User: How can an antibody grip a surface where acidic side chains sit among aromatic and aliphatic ones, so that covering the greasy parts risks burying charge? The target is an EthD domain-containing protein from Eubacteriales.

Target sequence: MVIFQIMYPYGEDRRFDIEYYLKSHLVNAKKLLGKACLKVEVTRGFKEFYQDTTPFFAFSARLVFENEETFFKAYTEDVDTFLMEDIPRFTDIAPVWQLEEIVYQETSI

Starting Fv: VH: EVQLVESGGGLVQPGGSLRLSCAASGFWIELFRIHWVRQAPGKGLEWLGEINPRFGITDYADSVKGRFTISADTSKNTAYLQMNSLRAEDTAVYYCARSSIFPLFGMFSYWGQGTLVTVSS VL: DIQMTQSPSSLSASVGDRVTITCRASQDISDGLAWYQQKPGKAPKLLIYSADTLRSGVPSRFSGSGSGTDFTLTISSLQPEDFATYYCQQYYSSPFTFGQGTKVEIK

Reply: It has to combine nonpolar contact with well-placed polar partners. This site spans helical residues, including Glu77, Asp80, Met84 and Glu85, neighboring loops, and Trp97 on a strand. Binder residues carry H: or L: for heavy or light chain, target residues have no prefix, and numbering is sequential along each chain. Every structure and every gain, loss or tie here is a computational estimate, not a measurement.

User: With the starting design as the baseline, what do H:Ser100Arg and H:Met107Lys do?

Reply: They are predicted to diminish binding sharply. In CDR-H3, the serine hydrogen-bonds to Asp80 and the methionine rests against Glu77. Positive charges seem natural partners for these acids, but the variant has no reliable pose to interpret.

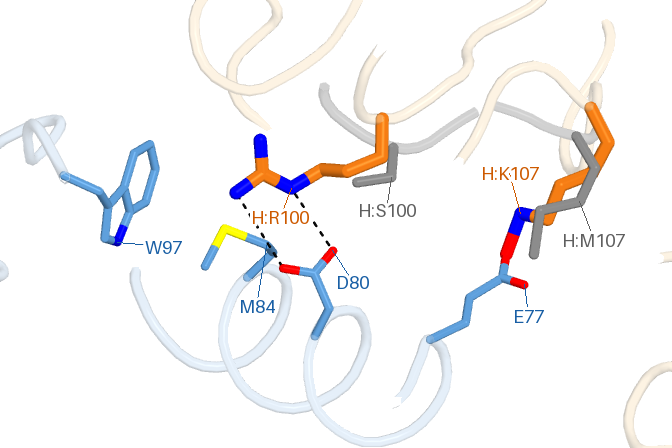
H:Ser100Arg and H:Met107Lys near Glu77 and Asp80, with old side chains gray, new ones orange and target residues blue. Throughout, dashed lines are the polar contacts of just the one model drawn; the text goes by what most predictions agree on, which may be fewer bonds.

User: What about H:Arg98Asn with H:Tyr110Ile?

Reply: That ranks far worse. H:Arg98 forms a salt bridge with Glu85, which H:Tyr110 only grazes. Neutral asparagine cannot replace that charge pairing, a plausible cost, though the new pose is uncertain.

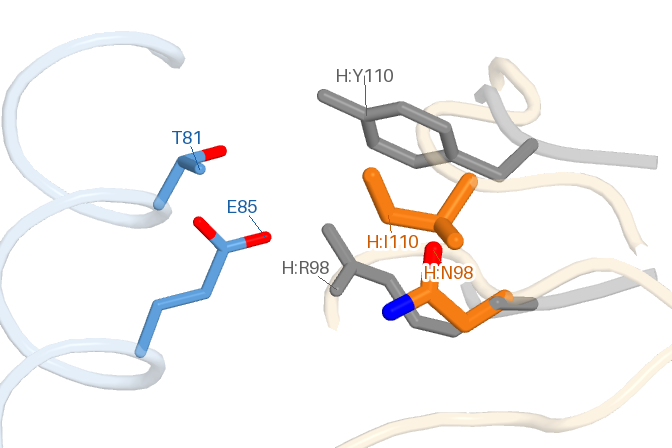
H:Arg98Asn and H:Tyr110Ile beside Thr81 and Glu85.

User: And H:Leu31Trp with H:Arg98Tyr?

Reply: The calculation strongly disfavors them and gives no dependable pose. The Glu85 bridge again loses its arginine, while a bulky ring replaces the CDR-H1 leucine lying against Ile87 and Ala94. Either could be responsible.

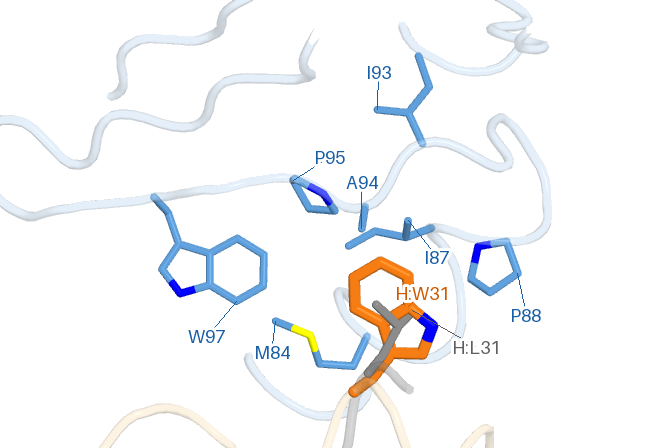
H:Leu31Trp near Met84, Ile87 and Ala94.

User: How do H:Leu31Asn and H:Arg54Lys fare?

Reply: They are expected to reduce affinity greatly. Asparagine is polar where leucine meets a nonpolar patch, and lysine may not reproduce the hydrogen bonds from CDR-H2's arginine to the backbone of Ala94 and Pro95. Without a credible pose, both explanations are guesses.

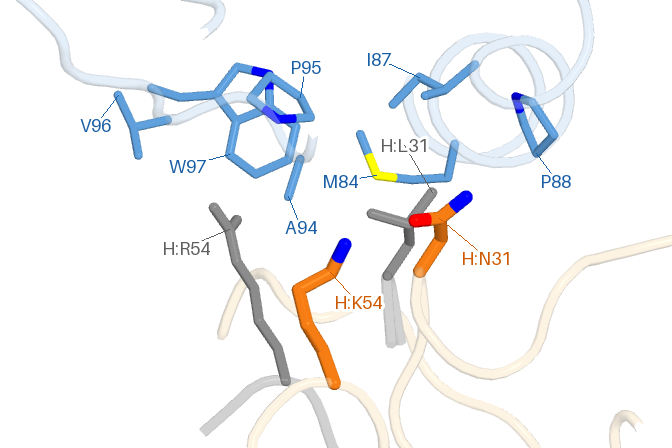
H:Leu31Asn and H:Arg54Lys near Ile87, Ala94 and Pro95.

User: What of H:Leu31Ile, H:Arg54Tyr and H:Ile101Pro?

Reply: This is expected to be a much weaker binder, with its placement unresolved. H:Ile101 originally touches Trp97, and proline could distort CDR-H3, but its effect cannot be separated from the other changes.

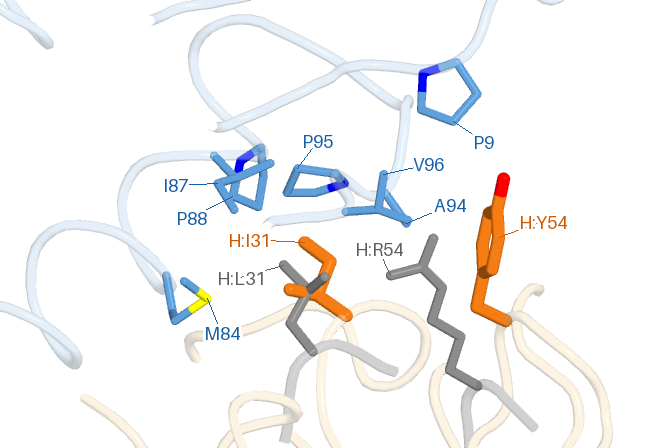
H:Leu31Ile and H:Arg54Tyr near Ile87, Ala94 and Pro95.

User: Suppose H:Leu31Val accompanies H:Phe105Glu?

Reply: The variant ranks worse. H:Phe105 spreads across Tyr75, Thr76, Glu77 and Asp80, whereas glutamate finds no lasting contact, perhaps repelled by the acids. The pose shifts, bringing the valine to Trp97 and pulling H:Trp28 off Pro88 and Asp92.

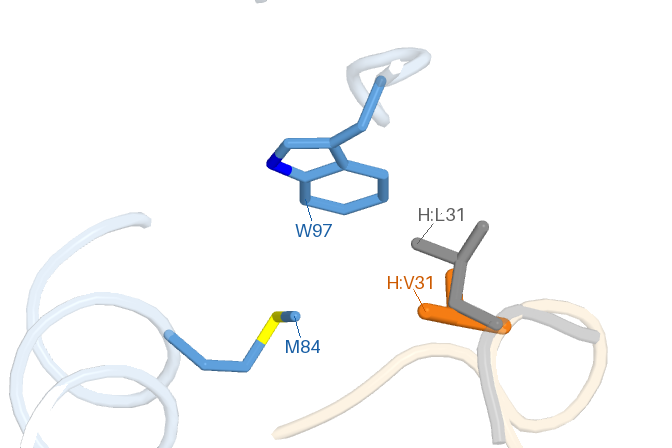
H:Leu31Val near Met84 and Trp97, with the old binder laid onto the new pose.

User: How about H:Arg98Tyr, H:Phe102Tyr and H:Leu104Tyr?

Reply: Together they are predicted to diminish binding severely. Besides removing Glu85's partner, they add hydroxyls where H:Phe102 meets Tyr75, Asp80, Met84 and Trp97, and where H:Leu104 meets Phe72. No trustworthy pose shows which matters.

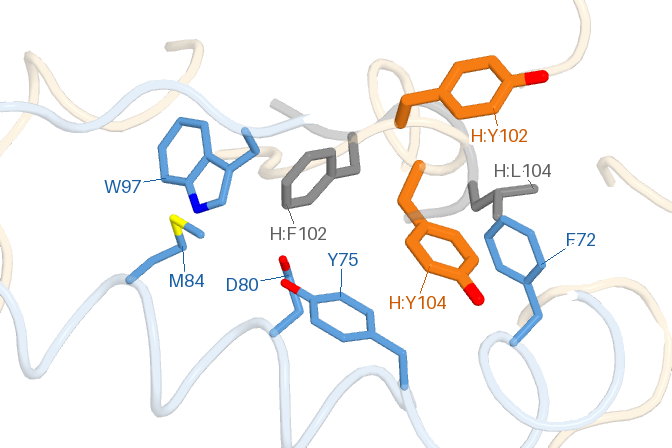
H:Phe102Tyr and H:Leu104Tyr near Phe72, Tyr75 and Trp97, with the variant laid onto the earlier design's pose.

User: And H:Ser100Arg, H:Leu104Phe and L:Ser56Ala?

Reply: They rank far worse, again without a reliable pose. L:Ser56 in CDR-L2 only brushes Asp78. Both variants with arginine at H:100 fare badly, suggesting it fits poorly beside Asp80, though neither isolates it.

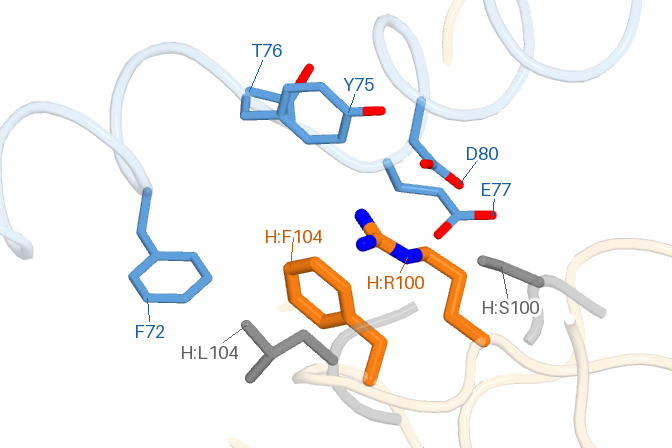
H:Ser100Arg and H:Leu104Phe near Phe72, Glu77 and Asp80.

User: What does H:Leu104Arg do alone?

Reply: It is predicted to boost binding, and joins the baseline. Like leucine, arginine lies against Phe72, so the contacts do not explain the gain. Its long chain may preserve the packing while its charge suits the acidic surroundings.

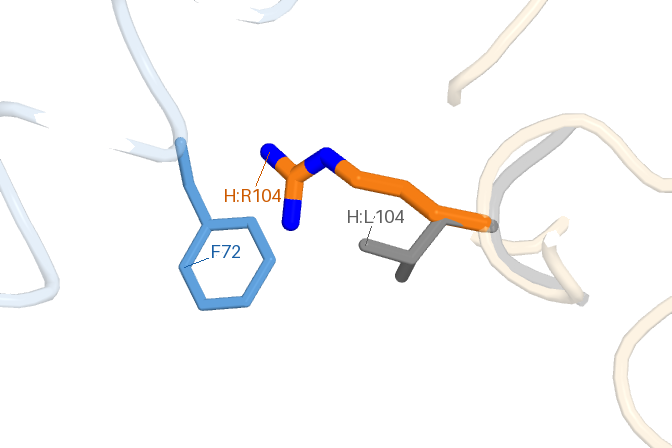
H:Leu104Arg beside Phe72.

User: What happens with H:Glu30Leu and H:Met107Phe?

Reply: The pair is expected to enhance affinity, and both are carried forward. H:Glu30 has no persistent contact, while leucine grazes Ala94, which H:Trp28 now reaches too. Phenylalanine keeps methionine's contact with Glu77. Shedding a negative charge or adding a broad ring might help.

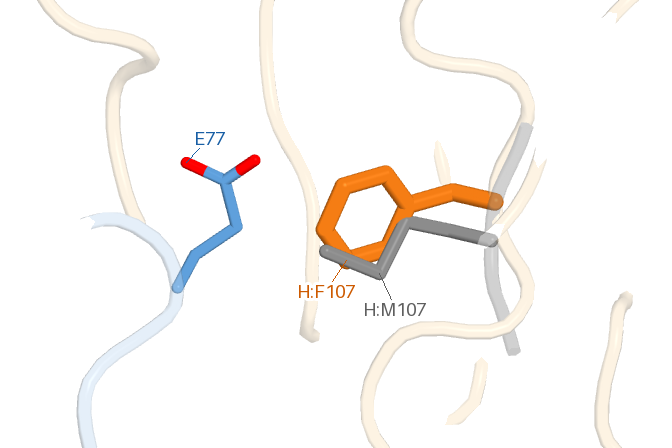
H:Met107Phe beside Glu77.

User: Then H:Phe107Lys?

Reply: It is strongly disfavored by the calculation, even though lysine keeps the Glu77 contact and adds a salt bridge. That bridge may not repay the cost of stripping water from both charges and losing the ring. The baseline keeps phenylalanine.

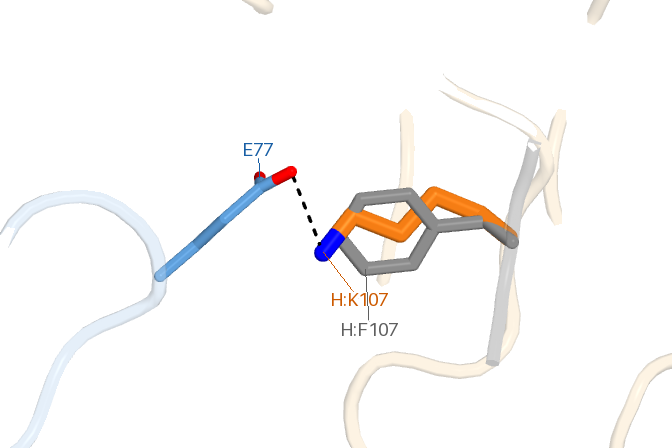
H:Phe107Lys beside Glu77.

User: What about H:Phe102Leu with H:Phe105Ile?

Reply: That is expected to be a far weaker binder. The leucine retains Tyr75 and adds Asp80, but isoleucine reaches only Glu77, giving up Tyr75, Thr76 and Asp80. H:Arg104 also leaves Phe72, and H:Arg54 leaves Ala94. Lost coverage at H:105 is a plausible cause.

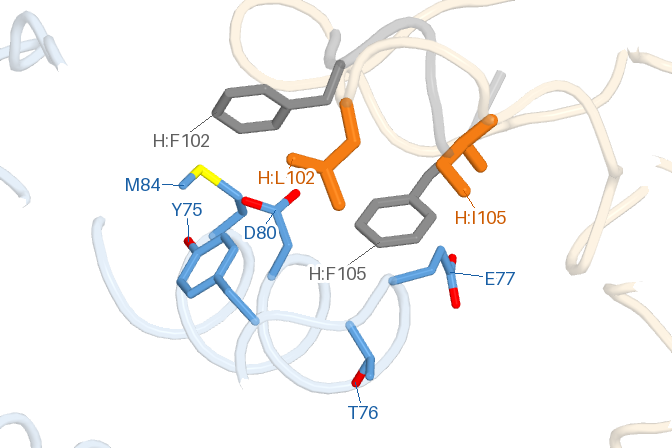
H:Phe102Leu and H:Phe105Ile near Tyr75, Glu77 and Asp80.

User: And H:Arg54Tyr, H:Ile101Leu and H:Phe102Leu?

Reply: The calculation favors this combination, which becomes the baseline. Tyrosine gives up Ala94 but keeps the hydrogen bond to Pro95's backbone and settles against Trp97. H:Leu101 meets Met84 instead of Trp97, H:Leu102 holds Tyr75, and H:Phe32 gains Glu85. The nonpolar surface may be better shared out. Both H:Tyr54 and H:Leu102 appear in earlier losing variants, so a combination's result cannot condemn each member.

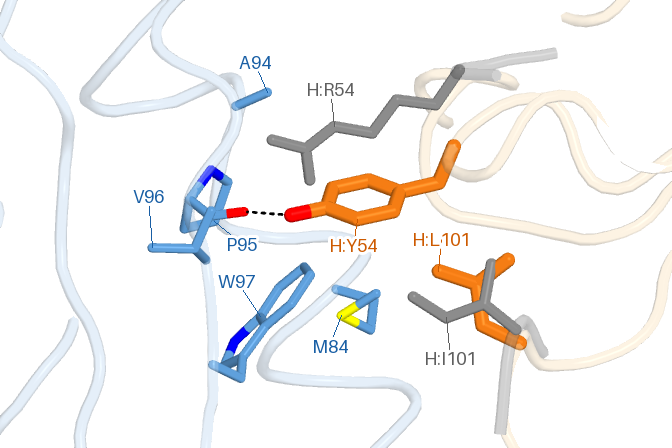
H:Arg54Tyr and H:Ile101Leu near Met84, Pro95 and Trp97.

User: How do H:Phe32Ala and H:Phe107Tyr compare?

Reply: They are expected to reduce affinity. Tyrosine adds a hydrogen bond to Glu77, but alanine scarcely reaches Met84, where the CDR-H1 ring covers both Met84 and Glu85. H:Phe27 picks up those contacts, while H:Leu101 loses Met84. The lost packing may outweigh the new bond.

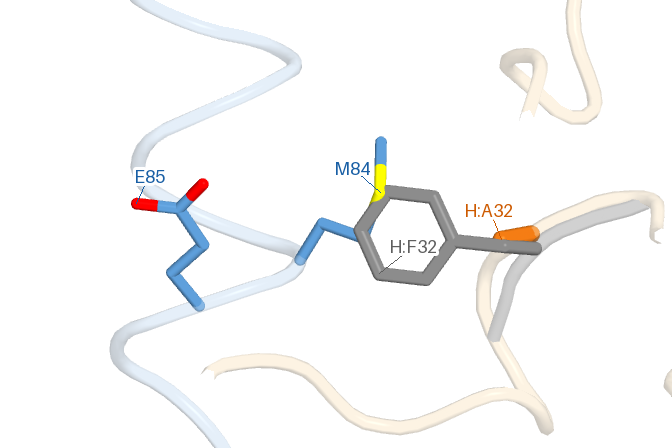
H:Phe32Ala beside Met84 and Glu85.

User: What of H:Leu31Phe with H:Leu102Val?

Reply: It ranks worse. Phenylalanine extends leucine's contacts with Met84 and Ile87 to Ala94, Pro95 and Trp97, but H:Trp28 loses Ile87, Ile93 and Ala94. The shorter valine only skims Tyr75 and Asp80. One residue's gain appears to come at its neighbor's expense.

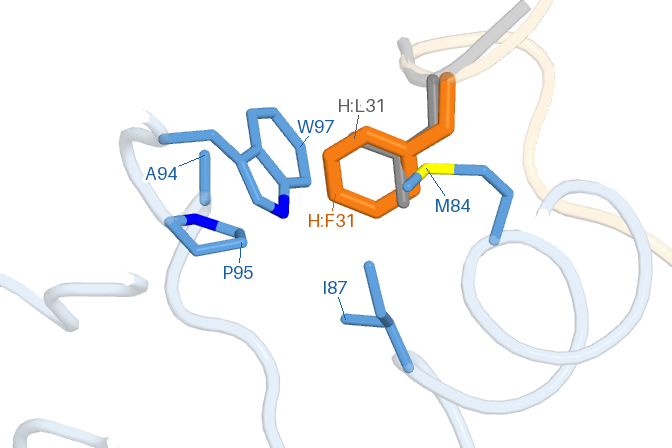
H:Leu31Phe near Met84, Ile87, Ala94 and Trp97.

User: And H:Trp28Tyr, H:Tyr54Phe and H:Phe105Lys?

Reply: They are predicted to diminish binding greatly. At H:28, tyrosine keeps Ile87 and Pro88 and hydrogen-bonds to Thr91's backbone, but gives up Asp92, Ile93 and Ala94. H:Phe54 keeps Trp97 but lacks the hydroxyl to bond with Pro95, and lysine retains only Glu77. Any of these losses could contribute.

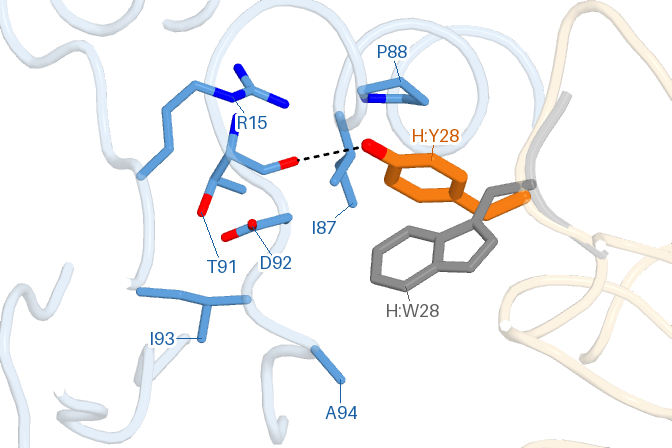
H:Trp28Tyr near Ile87, Pro88, Thr91 and Asp92.

User: What do H:Ser100Tyr and L:Tyr49Lys do?

Reply: The variant ranks far worse. H:Tyr100 trades serine's Asp80 hydrogen bond for one to Thr81 and leans on Glu77. In the light-chain framework, lysine keeps tyrosine's Glu77 contact and adds a salt bridge, while H:Leu101 loses Met84. Crowding or buried charge could be responsible.

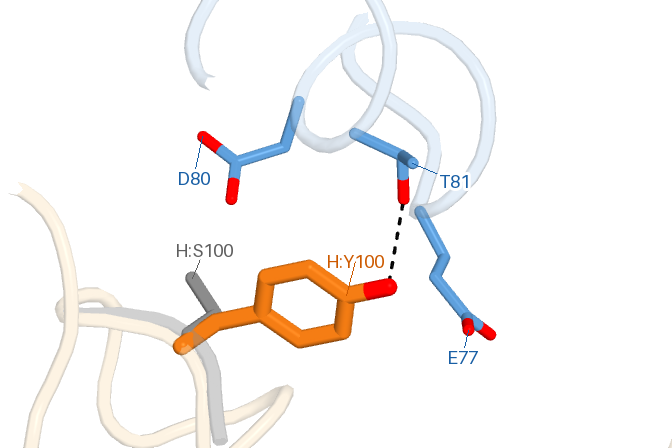
H:Ser100Tyr near Glu77, Asp80 and Thr81.

User: Which design comes out best overall?

Reply: The one carrying H:Glu30Leu, H:Arg54Tyr, H:Ile101Leu, H:Phe102Leu, H:Leu104Arg and H:Met107Phe. It ranks far better than the start and has a confidently predicted interface.

Final Fv: VH: EVQLVESGGGLVQPGGSLRLSCAASGFWILLFRIHWVRQAPGKGLEWLGEINPYFGITDYADSVKGRFTISADTSKNTAYLQMNSLRAEDTAVYYCARSSLLPRFGFFSYWGQGTLVTVSS VL: DIQMTQSPSSLSASVGDRVTITCRASQDISDGLAWYQQKPGKAPKLLIYSADTLRSGVPSRFSGSGSGTDFTLTISSLQPEDFATYYCQQYYSSPFTFGQGTKVEIK

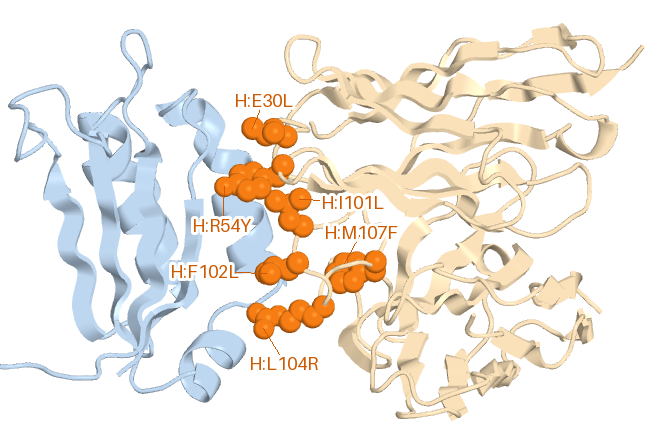
The final complex, with the target pale blue, the binder pale orange and side chains that differ from the start as orange spheres.

User: So what does this target want from a binder?

Reply: The predictions favor broad hydrophobic coverage with selective polar contacts. H:Trp28 spans Ile87, Pro88 and the loop from Asp92 to Ala94, and H:Phe105 covers Tyr75 through Glu77 plus Asp80. H:Phe32 and the leucines at H:31 and H:101 gather around Met84, while H:Leu102 meets Tyr75.

The favored polar partners are H:Arg98 for Glu85, the small H:Ser100 for Asp80, H:Tyr54 for Pro95's backbone, and H:Arg104, which in this design hydrogen-bonds to Tyr75's backbone. Glu77 appears to prefer the aromatic faces of H:Phe105, H:Phe107 and L:Tyr49.

The calculations argue against placing lysine beside Glu77 just to make a salt bridge, most clearly at H:107. They also caution against enlarging H:Ser100, removing H:Arg98, or replacing H:Leu31 or the rings at H:28, H:32 and H:105, although that evidence comes from combined changes.